The target was the bacterial glycine cleavage system H protein.

Target sequence: MSQTRFTEDHEWIKTEGDGPATVGITPYAAEQLGDVVFVELPEVGKSFKKGDEIAVVESVKAASEIYAPVSGKVVEVNGALEDAPGKVNEDAHGAGWFFKLEVADASELDALMDEAAYQKHVD

Starting nanobody, numbered sequentially along the chain: DVQLVESGGGLVQAGGSLRLSCAASGFTFSDTSMYWGRQAPGKGREWVSGIFGGTGSTAYASSVKGRFTISRDNAKNTLYLQMNNLKPEDTALYYCVKRLKVGGRFPIPIDDFYYWGQGTQVTVSS

Structure prediction before any mutation:
């Protein structure tokens, strides 16, 4: 069973059973940024606490920090975004994923928004 | 006042090495994400490498990965770029870049996200 949760800062996190969680930014965020031209990804093997800056996304006109949605260790990054950052715009929940976390505290997921709450958040 | 003073540029033959320095002042250096950018003649600005303030994590453009190394010395408020195996296409004006802190906004206009120094010229002859 997969579950997707959302942050106030437009990150999504998707869990599929007990494996690593996948993290990216929402289609709304990608649209607000415009055409993404650069993504700075974290170093594999580093641990982060919820709310730590973990990545940067940049378009021609704008940029944003990306914050860790939950505490965890980075186990994988999407290297394709270095050469093809536009995947963030094209397929934000799929090929546009940023990194995967080994979640340290699964209870932090329960505090995040579900899709309905996130849709109300973005108006 | 924020100041970023780049140095260490020059003329070098292809295959050579240079080490760039950026002396920083006017802000809390250790907390600040820092970057190197460059601009070749007649081209737009290009990101080269970055280092996060908090975690110290580094990142590189694919064109320089394996050849360039970003580092910082927080005690000296200095950012470095070690450039090895230089190629003529690395010829550019190299900028020290700092992240600006802009609270509570999404997205942040690009002109409000970064502060660029004046640059140091690197010329790689064939």
């Amino acid at each position: 069973m997969s579950q997707t949760r959302f942050t106030e800062d437009h990150e999504w996190i998707k869990t599929e059973g007990d494996g690593p969680a996948t993290v990216g930014i929402t289609p709304y965020a990608a649209e607000q940024l415009g055409d993404v031209v650069f993504v700075e990804l974290p170093e594999v093997g580093k641990s982060f606490k919820k709310g730590d800056e973990i990545a940067v996304v940049e378009s021609v006109k704008a940029a944003s920090e990306i914050y860790a949605p939950v505490s965890g260790k980075v186990v994988e990054v999407n290297g394709a975004l270095e050469d093809a950052p536009g995947k963030v715009n094209e397929d934000a929940h799929g090929a546009g994923w940023f990194f995967k976390l080994e979640v340290a505290d699964a209870s932090e997921l329960d505090a995040l928004m579900d899709e309905a709450a996130y849709q109300k958040h973005v108006d | 006042d924020v100041q970023l003073v780049e140095s260490g540029g020059g003329l070098v033959q292809a295959g050579g090495s240079l080490r760039l320095s950026c002396a920083a002042s006017g802000f809390t250096f250790s907390d600040t994400s820092m970057y190197w950018g460059r601009q070749a003649p007649g081209k737009g600005r290009e990101w080269v490498s970055g280092i996060f303030g908090g975690t110290g994590s580094t990142a590189y453009a694919s064109s320089v990965k394996g050849r360039f190394t970003i580092s910082r010395d927080n005690a000296k408020n200095t950012l470095y770029l070690q450039m090895n195996n230089l190629k003529p296409e690395d010829t550019a004006l190299y900028y020290c870049v700092k992240r600006l802190k802009v609270g509570g906004r999404f997205p942040i206009p690009i002109d409000d996200f970064y502060y660029w120094g004046q640059g140091t010229q690197v010329t790689v002859s064939s």

Structures and outcomes alike were computed rather than measured, with each mutation's effect inferred from how a model rated the predicted interface.

Round 1 introduced Y35R in the binder's CDR1, and predicted binding improved. The original tyrosine had only grazed target residues E40 and V56, whereas the arginine formed salt bridges with both E40 and E58. A long, positively charged side chain suits a position facing two carboxylates, and this pairing probably accounted for the gain. Nearby, packing against the target's E58 passed from binder I110 to binder Y114. The Y35R variant became the working design.

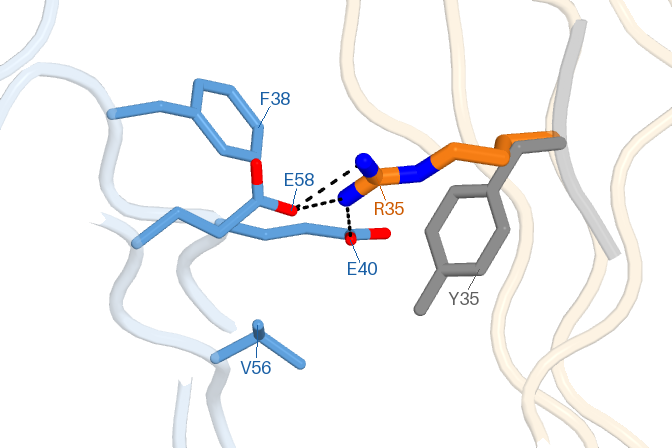
Y35R beside target residues F38, E40, V56 and E58, with the old side chain in gray, the new one in orange and the target's residues in blue. These views use one predicted model apiece and draw its polar contacts as dashes; some don't hold up in repeat predictions, and the text doesn't count them.

In round 2, the CDR3 mutation F113L gave a far poorer predicted binder. The phenylalanine had rested against V56, A63, S64 and E65 of the target. With leucine, the model could not place the binder reliably, so no new contacts could be assigned. Leucine is also hydrophobic but is smaller and lacks a flat ring, which suggested that hydrophobicity alone was insufficient on this patch. F113 was retained.

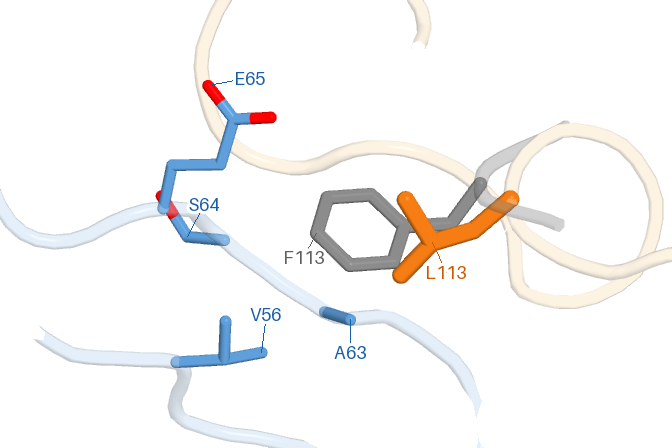
F113L with target residues V56, A63, S64 and E65.

Round 3 tested P109Y, also in CDR3, and predicted binding was reduced. Proline and tyrosine each made only marginal contact with the target's K61 and A62, so the larger ring added little, although binder I110 regained its packing on target E58. These contacts did not explain the decline. One possibility is that proline's restricted backbone helped shape the loop between binder I108 and I110, both of which hydrogen-bonded to the target's main chain. The proline stayed.

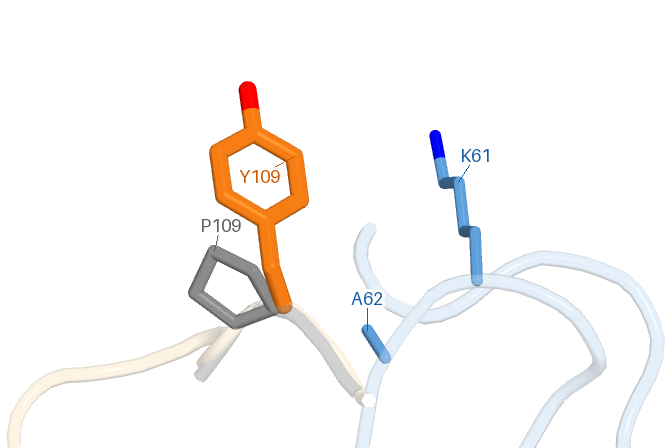
P109Y with target residues K61 and A62.

With F113Q in round 4, the binder was much less likely to bind, by the model. The phenylalanine's packing on target V56, A63, S64 and E65 gave way to a complex too uncertain to interpret. Glutamine offers hydrogen-bonding groups but little nonpolar surface. Since an aliphatic and a polar replacement had both fared badly, the shared loss of the broad aromatic ring was the simplest explanation, and the mutation was discarded.

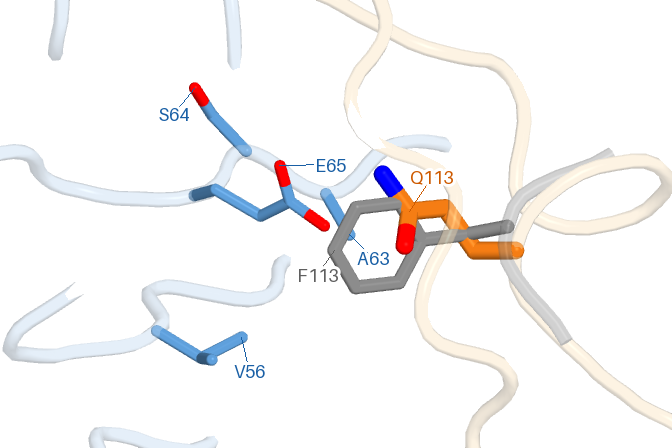
F113Q with target residues V56, A63, S64 and E65.

Round 5 made the CDR1 mutation R35W, which sharply reduced predicted binding. Tryptophan packed against the target's F38 but gave up the salt bridges to E40 and E58, and the binder shifted position. In the new arrangement, binder S33 hydrogen-bonded to target E40, binder F52 reached target F38, and binder R99 lay against target V56. At the same time, the binder's W47 lost F38, and its F52 lost target I54 and A55. The new contacts apparently could not compensate for replacing a charged partner of two glutamates with a bulky neutral ring. Arginine remained in the working design.

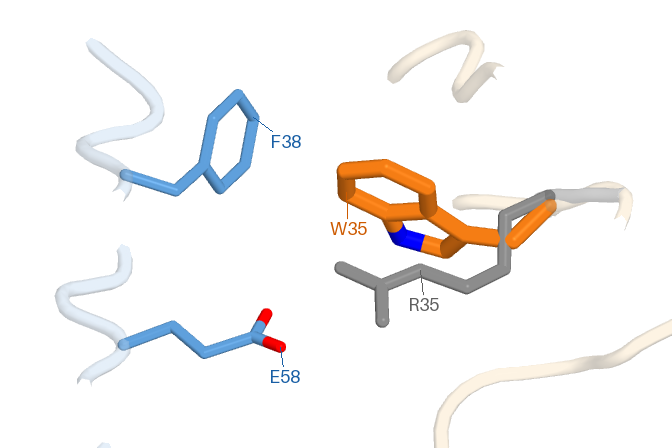
R35W with target residues F38 and E58, the old binder superimposed on the new pose.

G50Q, in CDR2, left predicted binding essentially unchanged in round 6. The glycine had lain at the edge of contact with target E40, while the glutamine packed on target F38, and binder I110 again met target E58. Against these gains, binder R35 lost its salt bridge to E40, and binder F52 lost contact with target I54. The added side chain seemed to exchange one set of interactions for another of similar worth, and it was not carried forward.

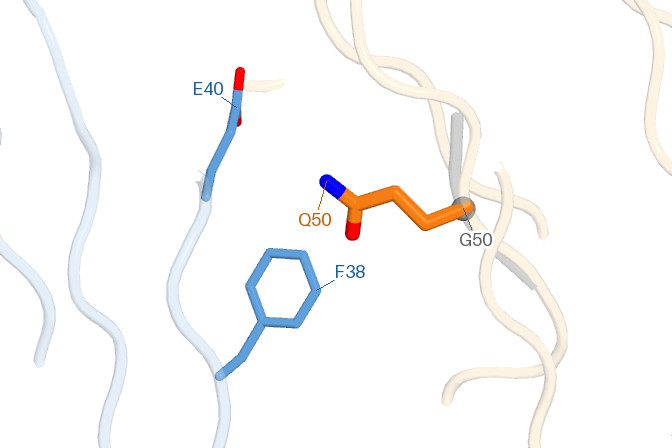
G50Q with target residues F38 and E40, the old binder overlaid on the new pose.

The R35L variant of round 7 was inferior to the working design by the score. Leucine, shorter and uncharged, only brushed target E40, and both of the arginine's salt bridges disappeared. Renewed packing of binder I110 on target E58 did not make up the difference. Tyrosine, tryptophan and leucine had now all ranked below arginine at this position, consistent with a preference for positive charge that can reach the two glutamates. R35 was kept.

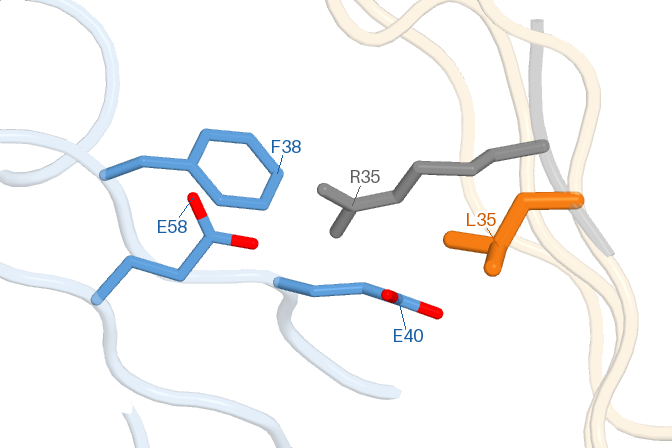
R35L with target residues F38, E40 and E58.

Round 8 placed an arginine in CDR3 through Y114R, producing a poorer predicted binder. The tyrosine had both hydrogen-bonded to and packed against target E58, and the arginine replaced these contacts with a salt bridge. Binder I110 picked up packing on E58, but binder P107 lost target L33 and binder F113 lost target S64. Because E58 was already paired with the binder's R35, a second positive charge may have been worth less than a ring that helped seat the loop. An acidic target residue thus did not automatically call for another basic partner, and Y114 was retained.

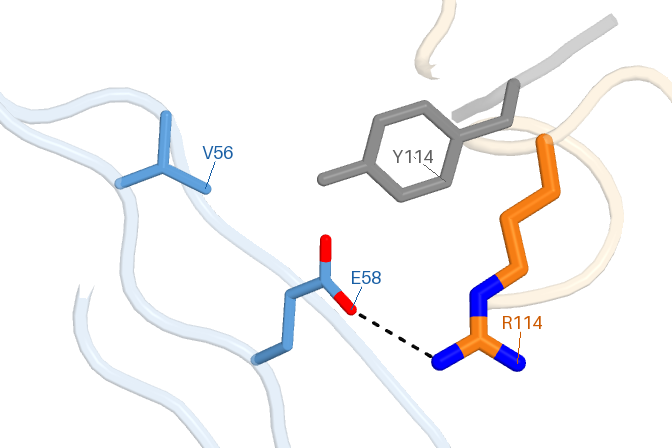
Y114R with target residues V56 and E58.

In round 9, predicted binding fell steeply with the CDR3 mutation I110D. Isoleucine had packed against the target's K61 and A62 while forming a main-chain hydrogen bond with K61. The aspartate variant yielded no dependable binding arrangement. Although a neighboring lysine might seem to invite an acidic residue, the target's E58 was also close, and charge repulsion or the cost of partly burying a carboxylate may have dominated. The working design kept its isoleucine.

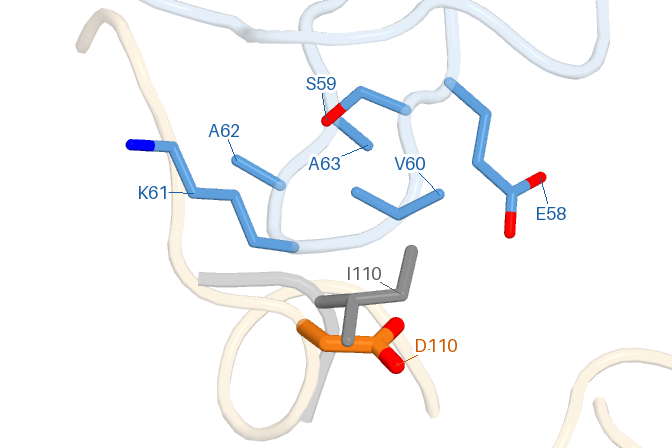
I110D with target residues E58 through A63, including K61 and A62.

Round 10 shortened the same side chain with I110A, and the variant was about as likely to bind as the working design, by the model. Alanine preserved the main-chain hydrogen bond and the packing with target K61, losing only the contact with A62. Much of the isoleucine's bulk therefore appeared dispensable, which suggested that aspartate had suffered from its charge more than from its smaller size. As it offered no clear gain, I110A was not adopted.

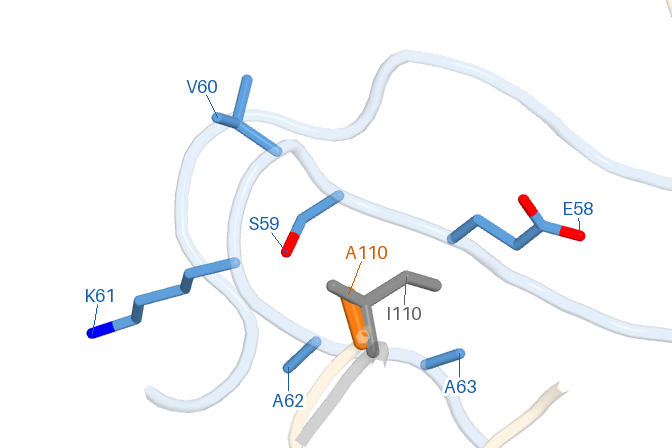
I110A with the target segment from E58 to A63, including K61 and A62.

Y114P, the CDR3 mutation of round 11, was far inferior by the score. The model no longer settled on a credible complex, leaving nothing to compare with the tyrosine's hydrogen bond and packing at target E58. Proline removes both the ring and the hydroxyl, and it also constrains the backbone and lacks an amide hydrogen. An altered loop shape could explain why it cost more than arginine, which had still reached E58. The tyrosine was left in place.

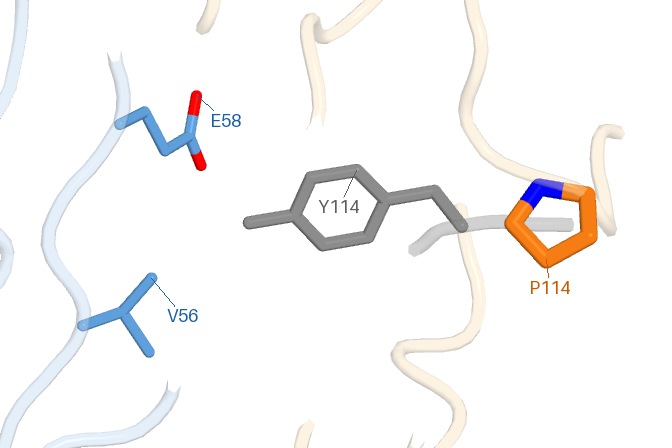
Y114P with target residues V56 and E58, the variant superimposed on the earlier design's pose.

Round 12 introduced I110Y in CDR3 and gave a much poorer predicted binder. The main-chain hydrogen bond to target K61 survived, but the packing on K61 and A62 was lost, so that bond alone was not enough. Taken with the alanine and aspartate variants, the result suggested a position that accepts a small or medium nonpolar side chain but accommodates neither a negative charge nor a large ring. I110 was again retained.

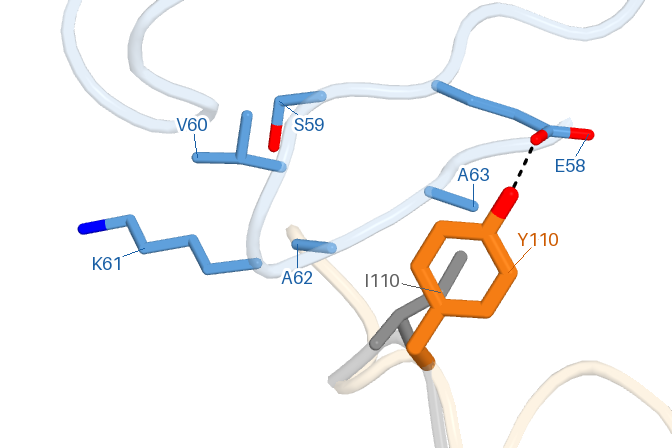
I110Y with target residues E58 through A63, including K61 and A62.

In round 13, S57H in CDR2 made no appreciable difference to predicted binding. Serine had hydrogen-bonded to the backbone of target E43. Histidine instead bonded to the backbone of target S47 and packed against K46 and F48. One backbone partner had been traded for another, and the additional packing seemed to count for little, so the working design kept its serine.

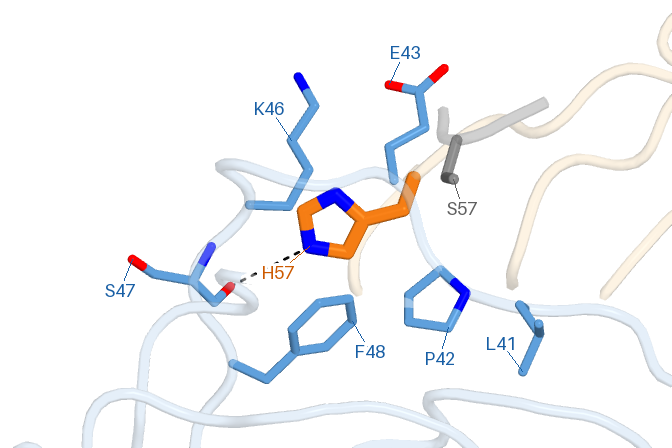
S57H with target residues L41, P42, E43, K46, S47 and F48.

Round 14 added a hydroxyl in CDR2 through F52Y, and predicted binding improved greatly. The phenylalanine had packed on target E40, I54, A55 and V56. The binder now shifted, and the tyrosine lay against target F38, V39, E40 and E82, with a hydrogen bond to the backbone of V39. CDR1 gained as well: binder S33 and R35 both packed on F38, and S33 hydrogen-bonded to E40. In CDR3, P107 lost its contacts with target L33 and A62.

Tyrosine combines aromatic packing with a directional hydrogen bond, and it plausibly anchored an arrangement in which both loops engaged the target's F38–E40 strand. R35W had also moved the binder toward contacts with F38, but at the expense of the arginine's salt bridges, which persisted here. F52Y joined Y35R in the working design.

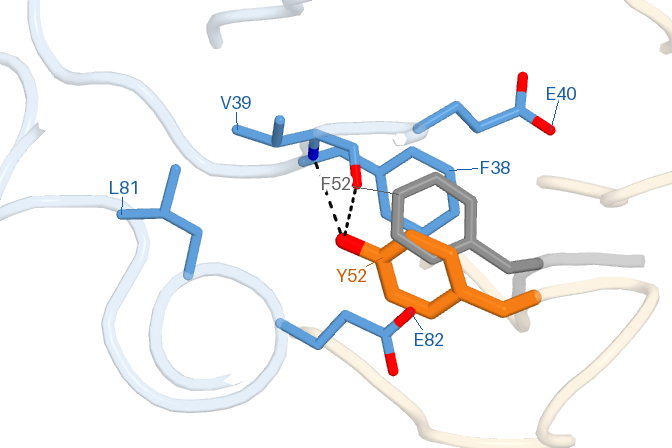
F52Y with target residues F38, V39, E40, L81 and E82, the old binder superimposed on the new pose.

The CDR2 mutation G54S, tested in round 15, made a better predicted binder. Glycine had no consistent contact with the target, and serine only just reached the target's E82. So slight a contact did not explain the improvement. Serine permits fewer backbone conformations than glycine and may have steadied the loop carrying Y52. The mutation was carried forward.

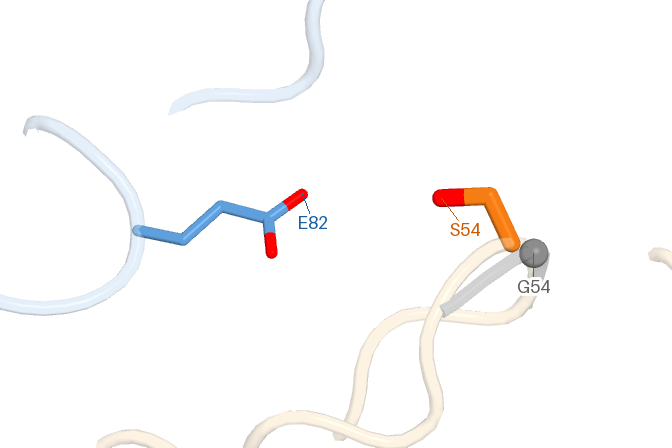
G54S with target residue E82.

The best design overall therefore carried Y35R/F52Y/G54S. It was a far better predicted binder than the starting nanobody, and its interface was modelled with confidence.

Final sequence: DVQLVESGGGLVQAGGSLRLSCAASGFTFSDTSMRWGRQAPGKGREWVSGIYGSTGSTAYASSVKGRFTISRDNAKNTLYLQMNNLKPEDTALYYCVKRLKVGGRFPIPIDDFYYWGQGTQVTVSS

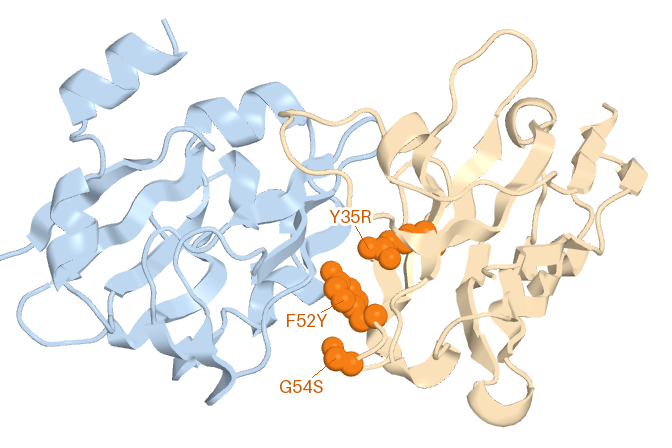
The whole final complex, with the target in pale blue, the binder in pale orange and the side chains that differ from the start as orange spheres.

The predictions favored a binder that met the target's F38–E40 strand and neighboring glutamates with both packing and polar contacts. The clearest preferences were for arginine at binder position 35, bridging target E40 and E58, and tyrosine at 52, packing along the strand and bonding to the V39 backbone. Serine was preferred to glycine at 54, beside target E82, to which binder T55 and S57 hydrogen-bonded in the final model. In CDR3, the model favored phenylalanine at 113 over target V56, A63 and E65, tyrosine at 114 against target E58, proline at 109, and a compact nonpolar residue at 110, whose backbone paired with target K61.

Other binder residues contributed to the modelled interface but were never varied, so their preferences remained untested. W47 lay on target V37, F38 and V60, R99 bridged target E53 and E65, F106 packed against target H10, A29, Q32, L33 and S64, and I108 paired with the backbone of target A63. Among the mutations tried, the predictions argued against neutral hydrophobic residues at binder position 35, loss of the ring at 113 or 114, tyrosine at 109, and an acidic or bulky aromatic residue at 110. Larger side chains at 50 and 57 made new contacts without any predicted benefit.